# Editing a minibinder against a Haemophilus Panacea domain protein

The target is an antitoxin SocA-like Panacea domain-containing protein from Haemophilus, or possibly one domain of it.

Target sequence: MSEKIDSVLTFIILNYYKPSISVFRLIRIMFLAEWYSAIIQEETLSSSVWYRRNFGPDSDDVTKSLLNLKDIYLEQNNDELDGISMSVFRTNNLHYCNLSALERNIVSLAMKHAKEFDFIEFDNYIENLFPMKNTAINAEINLKDLAKHAP

Starting 94-residue minibinder: MIVEYLRKLGIGYKVIIHLGGPATHQLYYNSKTKEAYYSKNLDGTEAEKITLEEMKERVRNSELVKVAVYDLETDRLIGFSILTKEQREKFELP

Computed backbone of the complex, before any changes:
């Protein structure tokens, strides 16, 4: 369960095109990948529970995993792309495991799409996704159920 | 740290903090009024005014702290962070 969250987070961090990624962007890419997984394979990548918050999609499971992930460190970064945000850096020892080829492709697709957006554009893109628009603020986002009804 | 970037902006901002636990609570700070608030509700209803020292203590005592910063005039998100243990213990607002 938490191993899958760790694996997806690790894959994103390792394969991101910059040496660091903001927490803002990392969490949203994770959410986007979970949504794509729900559409493509009718299953989420992990068992994480997602809520719609005023600041965006939110998961305590993902946040806890990130704060406890080995071989990374969190640090303030002056990367103007993602606003005022904490960033995640990797060490040389960071390695991922337990992702299938399909899962890696799904996560890579989310990363590719996220790369097209600056901070404001990505925030707006995520807020306008079907699962966000169809979930009340502070309510759970039922990704699998919503994927069945997505246009 | 978020504080450094907030000074650089030179504009009005508000900070919404979600404190994790069995029940998730909210802290709110307004940069123009310099007032802090605490609510048991994530929507900010039934908020009570608190001191900045009480705000710092509540952040320090929570194990999961998410910080969202908004432009006060436009209400747009301008920053987001999660706090490490060290950051919770050293938490400061302008």
């Amino acid at each position: 369960m938490s191993e899958k969250i760790d694996s997806v987070l690790t894959f994103i961090i390792l394969n991101y095109y910059k040496p660091s990624i903001s927490v803002f962007r990392l969490i949203r890419i994770m959410f986007l990948a979970e949504w794509y997984s729900a559409i493509i394979q009718e299953e989420t990548l992990s068992s994480s529970v997602w809520y719609r918050r005023n600041f965006g999609p939110d998961s305590d499971d993902v946040t806890k995993s990130l704060l406890n992930l080995k071989d990374i460190y969190l640090e303030q970064n002056n990367d103007e792309l993602d606003g005022i945000s904490m960033s995640v850096f990797r060490t040389n020892n960071l390695h991922y495991c337990n992702l299938s080829a399909l899962e890696r492709n799904i996560v890579s697709l989310a990363m590719k799409h996220a790369k097209e957006f600056d901070f404001i554009e990505f925030d707006n893109y995520i807020e306008n996704l079907f699962p966000m628009k169809n979930t009340a603020i502070n309510a759970e986002i039922n990704l699998k159920d919503l994927a069945k009804h997505a246009p | 740290m978020i504080v450094e970037y907030l000074r650089k902006l030179g504009i009005g901002y508000k900070v919404i903090i979600h404190l994790g636990g069995p029940a998730t609570h909210q802290l709110y700070y307004n940069s123009k009024t310099k007032e802090a608030y605490y609510s048991k509700n994530l929507d900010g209803t039934e908020a009570e005014k608190i001191t900045l020292e009480e705000m710092k203590e509540r952040v320090r005592n929570s194990e999961l702290v998410k910080v969202a910063v908004y432009d006060l005039e436009t209400d747009r998100l301008i920053g987001f962070s999660i706090l490490t243990k060290e950051q919770r213990e050293k938490f400061e607002l302008p």

The target's site includes helical residues Val23, Phe24, Thr63 and Leu67, the acidic pair Asp58 and Asp60, and loops carrying Phe55 and Ile84. All structures and binding effects described here, however plausible, are predictions rather than measurements. Each step edits the parent, meaning the best design so far.

## 1. H18M

What happens when methionine replaces His18 in the binder's first strand?

Result: Predicted affinity is about the same, and the parent stays. Both side chains rest against target Arg53 and Phe55, suggesting that this contact does not require histidine's ring.

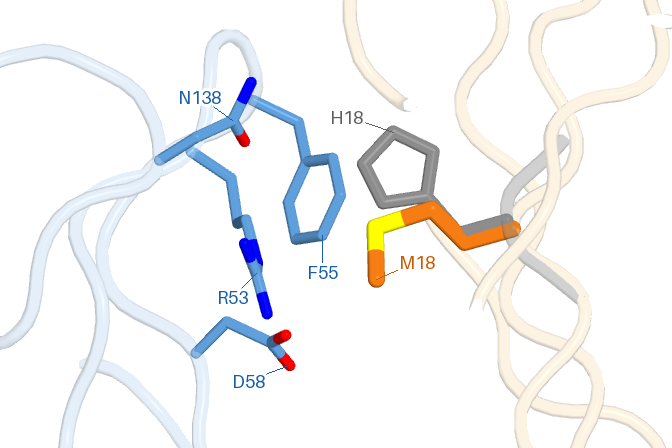
H18M beside target Arg53 and Phe55, with the old side chain gray, the new one orange and target residues blue. Each close-up shows one of several predicted models, with close polar atoms joined by dashes; the text counts only contacts that most of the models share.

## 2. L64Q

How does polar glutamine compare with Leu64 in the binder's fourth strand?

Result: Computed binding holds level, so the edit is set aside. Leucine touches target Asp60, Thr63 and Lys64. Glutamine gives up Lys64 but hydrogen-bonds to the Asp60 backbone, possibly an even trade.

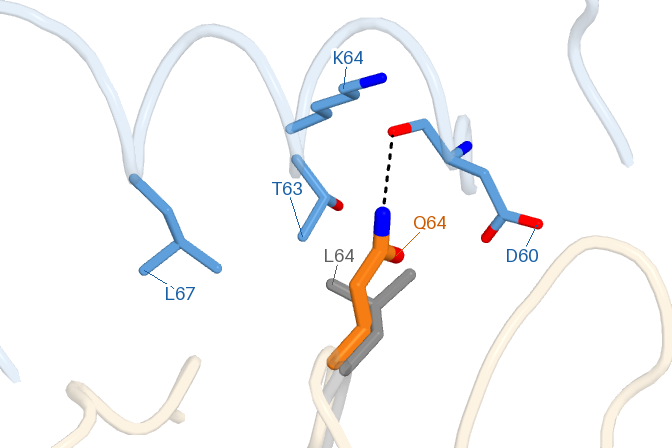
L64Q near target Asp60, Thr63 and Lys64.

## 3. Y5L+Y70V+I82M

What if two binder tyrosines shrink while Ile82, in the fifth strand, becomes methionine?

Result: Predicted affinity decreases, and the parent stays. Binder position 5 loses target Asn78 and Ile84, while position 70 loses its packing against Phe55 and its hydrogen bonds to the target backbone. Met82 keeps isoleucine's partners and adds target Ile27. The lost tyrosine contacts may be responsible, but no edit is isolated here.

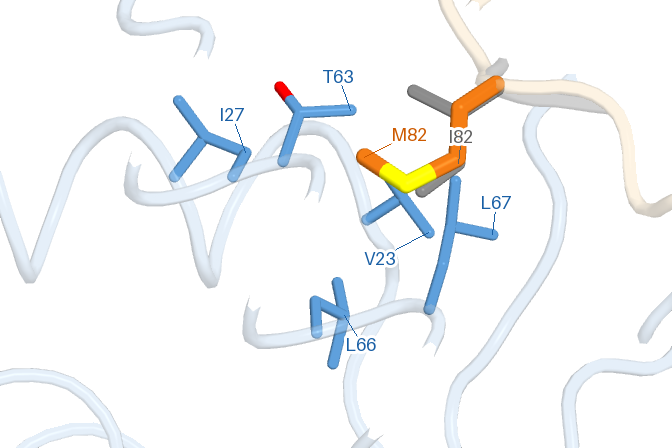
I82M among target Val23, Ile27, Thr63, Leu66 and Leu67.

## 4. Y5L+H18Q+I82E

How does the binder respond to leucine at 5, glutamine at 18 and glutamate at 82?

Result: Computed binding goes down sharply, and the edits are dropped. The variant has no reliable placement on the target. The parent's Ile82 sits among target Val23, Thr63, Leu66 and Leu67, a largely nonpolar patch where burying a charge is probably costly, though the other edits may contribute.

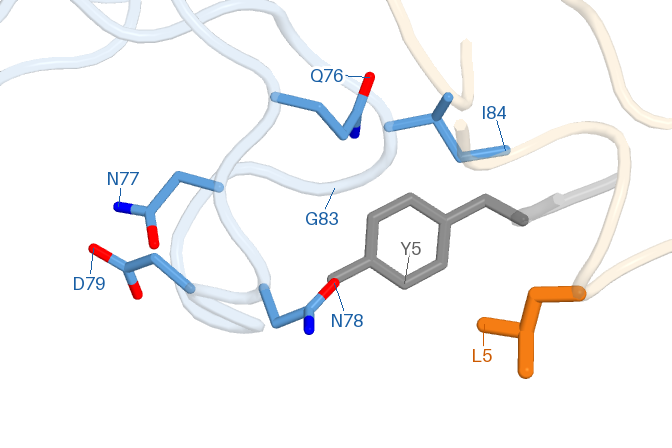
Y5L overlaid on the parent's pose, near target Asn78 and Ile84.

## 5. Y5I

What does replacing only Tyr5, in the binder's first helix, do?

Result: Predicted affinity barely moves, and tyrosine stays. Isoleucine loses the contacts with target Asn78 and Ile84 and forms no lasting replacements. These contacts therefore seem dispensable, and their loss alone is unlikely to explain steps 3 and 4.

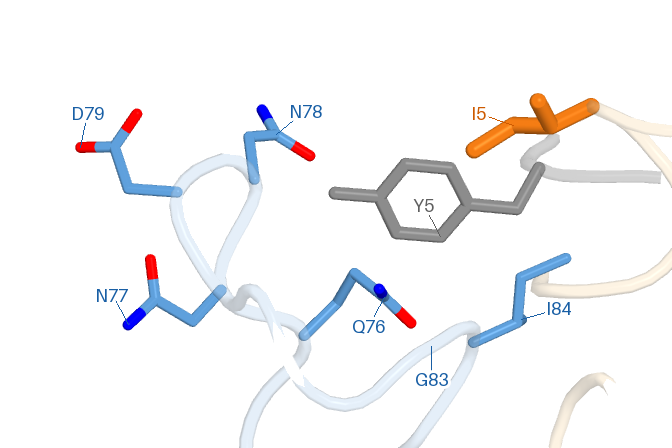
Y5I beside target Gln76, Asn78 and Ile84.

## 6. H18Q+K66L+L77K

What follows when the binder's Lys66 and Leu77 swap identities and His18 becomes glutamine?

Result: Predicted affinity decreases greatly, so the parent is retained. No dependable bound arrangement emerges. Leucine cannot reproduce Lys66's salt bridges to target Asp58 and Asp60, and lysine brings charge to a loop position that lies against target Phe24 and Phe55 in the parent. Either could hurt, as could H18Q.

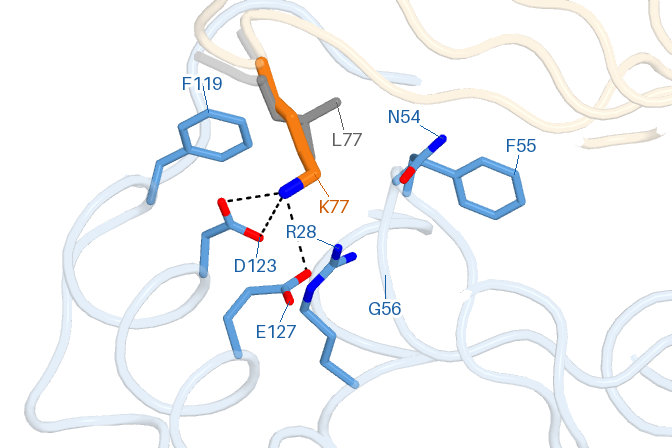
L77K with target Arg28, Phe55, Phe119 and Asp123.

## 7. S81T

Does adding a methyl group to Ser81, in the binder's fifth strand, matter?

Result: Computed binding goes up, and this variant becomes the parent. Threonine preserves serine's hydrogen bond to the backbone of target Met86 and adds packing against Ser85 and Met86. Its branched side chain also suits strands, which may steady this segment. Next door, binder Ile82 gains contact with target Leu74.

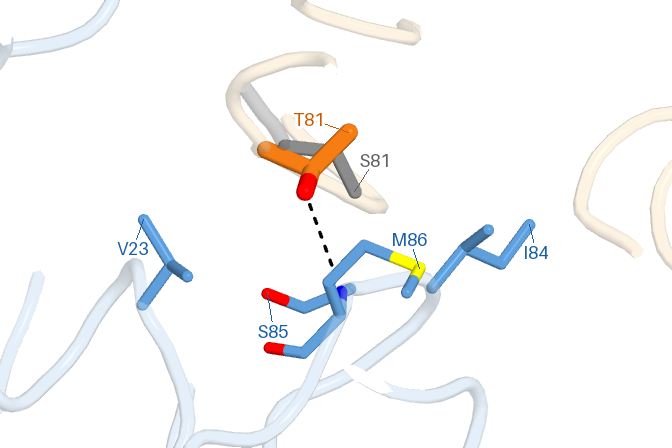
S81T alongside target Ile84, Ser85 and Met86.

## 8. F80S

What happens when the binder's neighbouring Phe80 becomes serine?

Result: Computed binding goes down steeply, and the edit is discarded. In the parent, the ring nestles against target Val23, Phe24 and Phe55, while the backbone hydrogen-bonds to Ile84 and Ser85. The variant cannot be placed with confidence, but a polar hydroxyl plausibly suits these oily surroundings poorly.

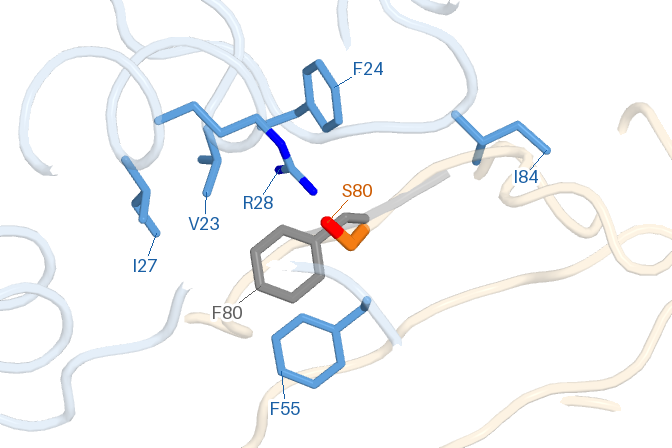
F80S overlaid on the parent's pose, near target Val23, Phe24 and Phe55.

## 9. L64Y

How does tyrosine fare at binder position 64?

Result: Predicted affinity is essentially unchanged, and leucine remains. Tyrosine keeps the contacts with target Asp60, Thr63 and Lys64 and adds a hydrogen bond to Asp60. That bond may merely replace one to water.

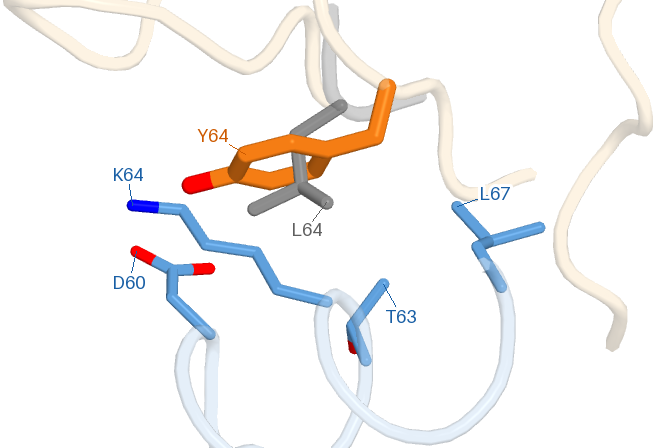
L64Y beside target Asp60, Thr63 and Lys64.

## 10. Y70F

What if Tyr70, in the binder's fourth strand, sheds its hydroxyl?

Result: Computed binding stays about level, so the parent stands. The hydrogen bonds to target Asn54 and the Phe55 backbone disappear, but the ring lies against both residues. The hydroxyl thus appears optional.

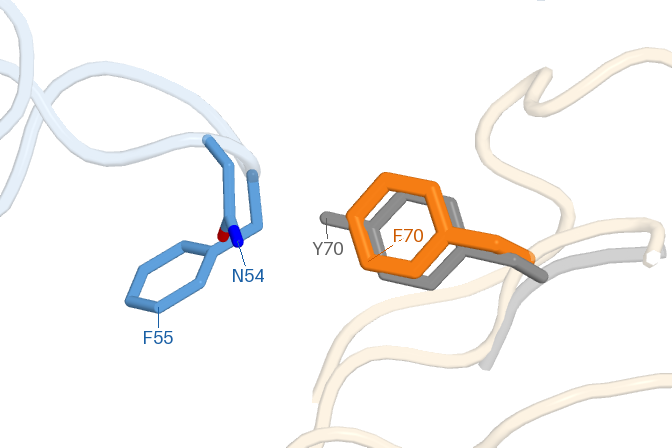
Y70F against target Asn54 and Phe55.

## 11. M1R

What does arginine do at the binder's N-terminus?

Result: There is no real change in predicted affinity, and the edit is not kept. Met1 only grazes target Gln76, whereas arginine forms a salt bridge with target Glu75. Charge pairs at a mobile chain end often contribute little, which may apply here.

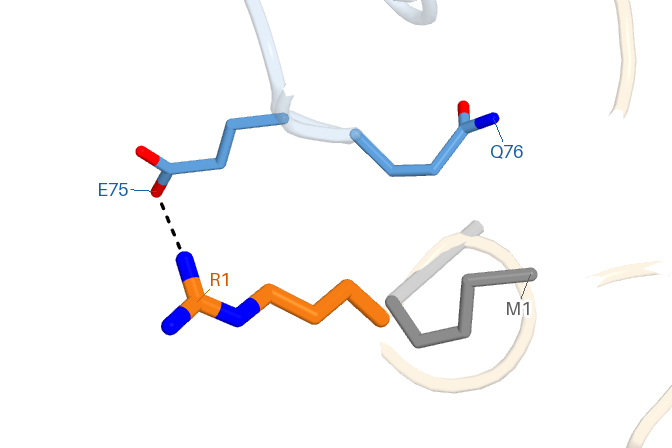
M1R near target Glu75 and Gln76.

## 12. I2T

How does threonine compare with Ile2 in the binder's first helix?

Result: Computed binding is much the same, leaving the parent in place. Position 2 switches from target Ile84 to Gln76, while binder Met1 takes up contact with Ile84, perhaps compensating.

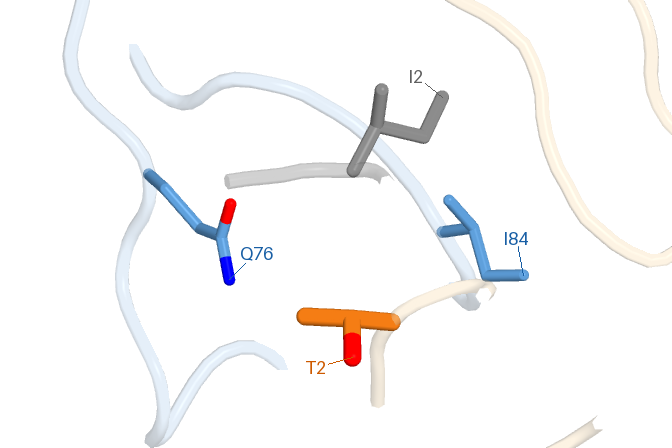
I2T near target Gln76 and Ile84, with the parent overlaid on the new pose.

## 13. L77M+F80V+I82D

What comes of editing three hydrophobic positions in and beside the binder's fifth strand?

Result: Predicted affinity decreases sharply, and none of the edits is kept. With no trustworthy model of the complex, the new contacts are unknown. Aspartate introduces charge at a position facing target Val23, Leu66, Leu67 and Leu74, echoing step 4. However, the other edits both alter side chains touching target Phe24, so the blame cannot be assigned.

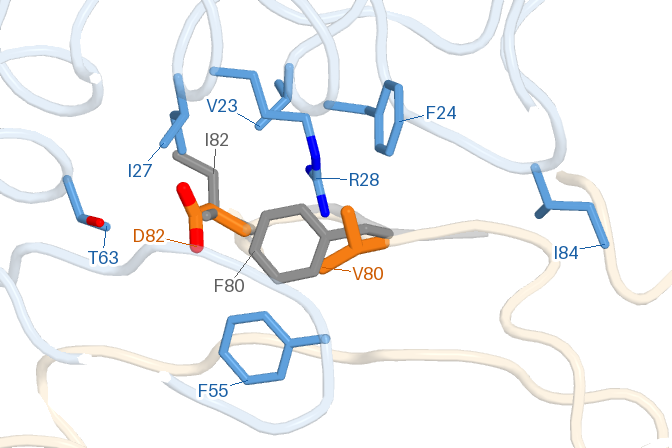
F80V+I82D overlaid on the parent's pose, near target Val23, Phe24, Phe55 and Thr63.

## 14. Y5Q+M55A+Y70F

What if Y70F is combined with glutamine at binder position 5 and alanine at 55?

Result: Predicted affinity increases, and all three edits enter the parent. Binder Tyr5, which by now touches target Gln76 and hydrogen-bonds to Asn78, gives way to a glutamine that hydrogen-bonds to Gln76 and touches Ile84. Phe70 again keeps ring contact with target Phe55 without the hydrogen bonds. Binder position 55, in the second helix, has no persistent target contact before or after. Y70F alone is neutral, so the gain presumably involves Y5Q, M55A or the combination.

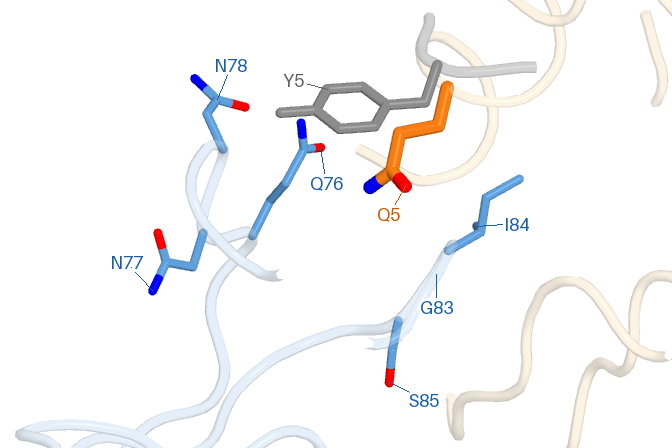
Y5Q among target Gln76, Asn78 and Ile84.

## 15. L64Q

How does the edit from step 2 behave in this parent?

Result: Computed binding goes down, so leucine is retained. Glutamine again trades target Lys64 for a hydrogen bond to the Asp60 backbone. This time binder Thr81 also loses its packing against target Met86, and binder Ile82 loses target Leu74 as well as Leu66, the latter also lost in step 2. Giving up contacts gained in step 7 may explain the different outcome.

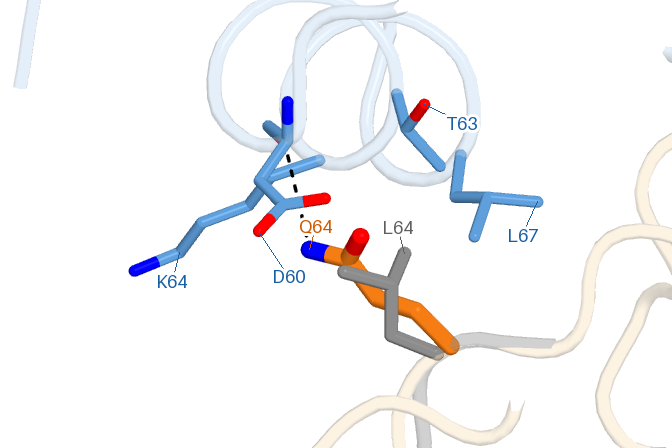
L64Q with target Asp60, Thr63, Lys64 and Leu67.

## 16. F80A

What happens with alanine in place of the binder's Phe80?

Result: Predicted affinity is roughly unchanged, and the parent stays. Packing against target Val23, Phe24 and Phe55 disappears, but the backbone hydrogen bonds to Ile84 and Ser85 survive, and binder Lys66 now reaches target Phe55. Serine's polarity may therefore explain step 8 better than the missing ring does, although the parents differ.

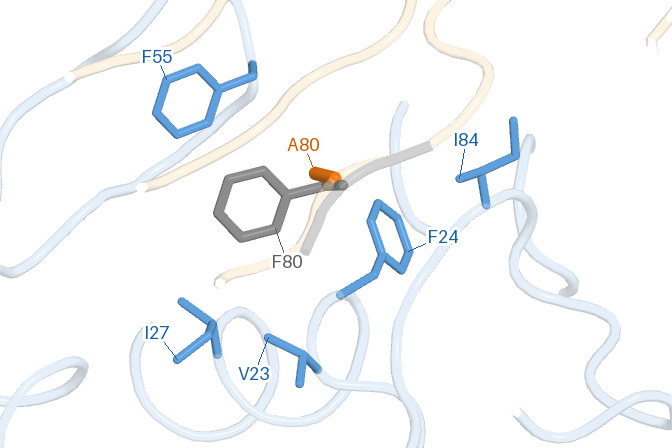
F80A near target Val23, Phe24, Phe55 and Ile84.

## The final design

The best design comes from step 14 and carries Y5Q+M55A+Y70F+S81T. Its predicted affinity is far higher than the starting design's, and its interface is modelled with confidence.

Final sequence: MIVEQLRKLGIGYKVIIHLGGPATHQLYYNSKTKEAYYSKNLDGTEAEKITLEEAKERVRNSELVKVAVFDLETDRLIGFTILTKEQREKFELP

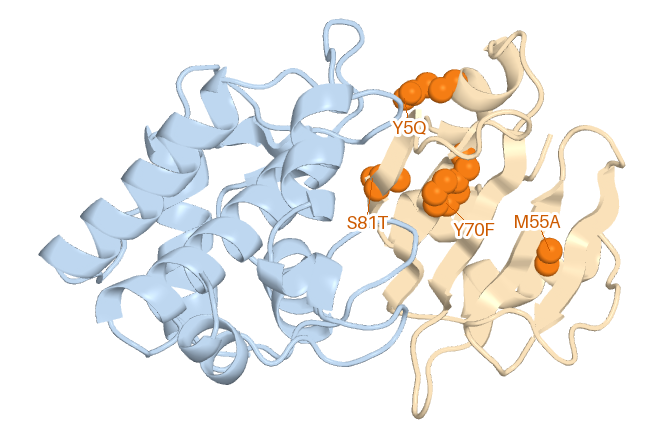
The final complex, with the target pale blue, the binder pale orange and side chains that differ from the start as orange spheres.

## What does this target want from a binder?

The predictions favor a strand whose backbone, at binder positions 78 and 80, pairs with target Ile84. Threonine at 81, which both packs against and hydrogen-bonds to target Met86, is the only edit that raises computed binding on its own. Position 80 appears to need a nonpolar side chain, though not necessarily a large one, and hydrophobic Ile82 fits the patch around target Val23 and Leu67.

Around this strand, the favored design covers target Phe55 with binder Leu77, an aromatic ring at 70 and histidine at 18, where methionine also serves. Binder Lys66 pairs with target Asp58 and Asp60, and leucine or tyrosine suits position 64. Binder positions 1, 2 and 5 tolerate the single edits tried.

The predictions argue against serine at 80 and, in the final design, glutamine at 64. Less certainly, because the evidence comes from combined edits, they disfavor acids at 82, lysine at 77, valine at 70 and removing the charge at 66. An extra hydrogen bond or salt bridge does not by itself ensure higher predicted affinity.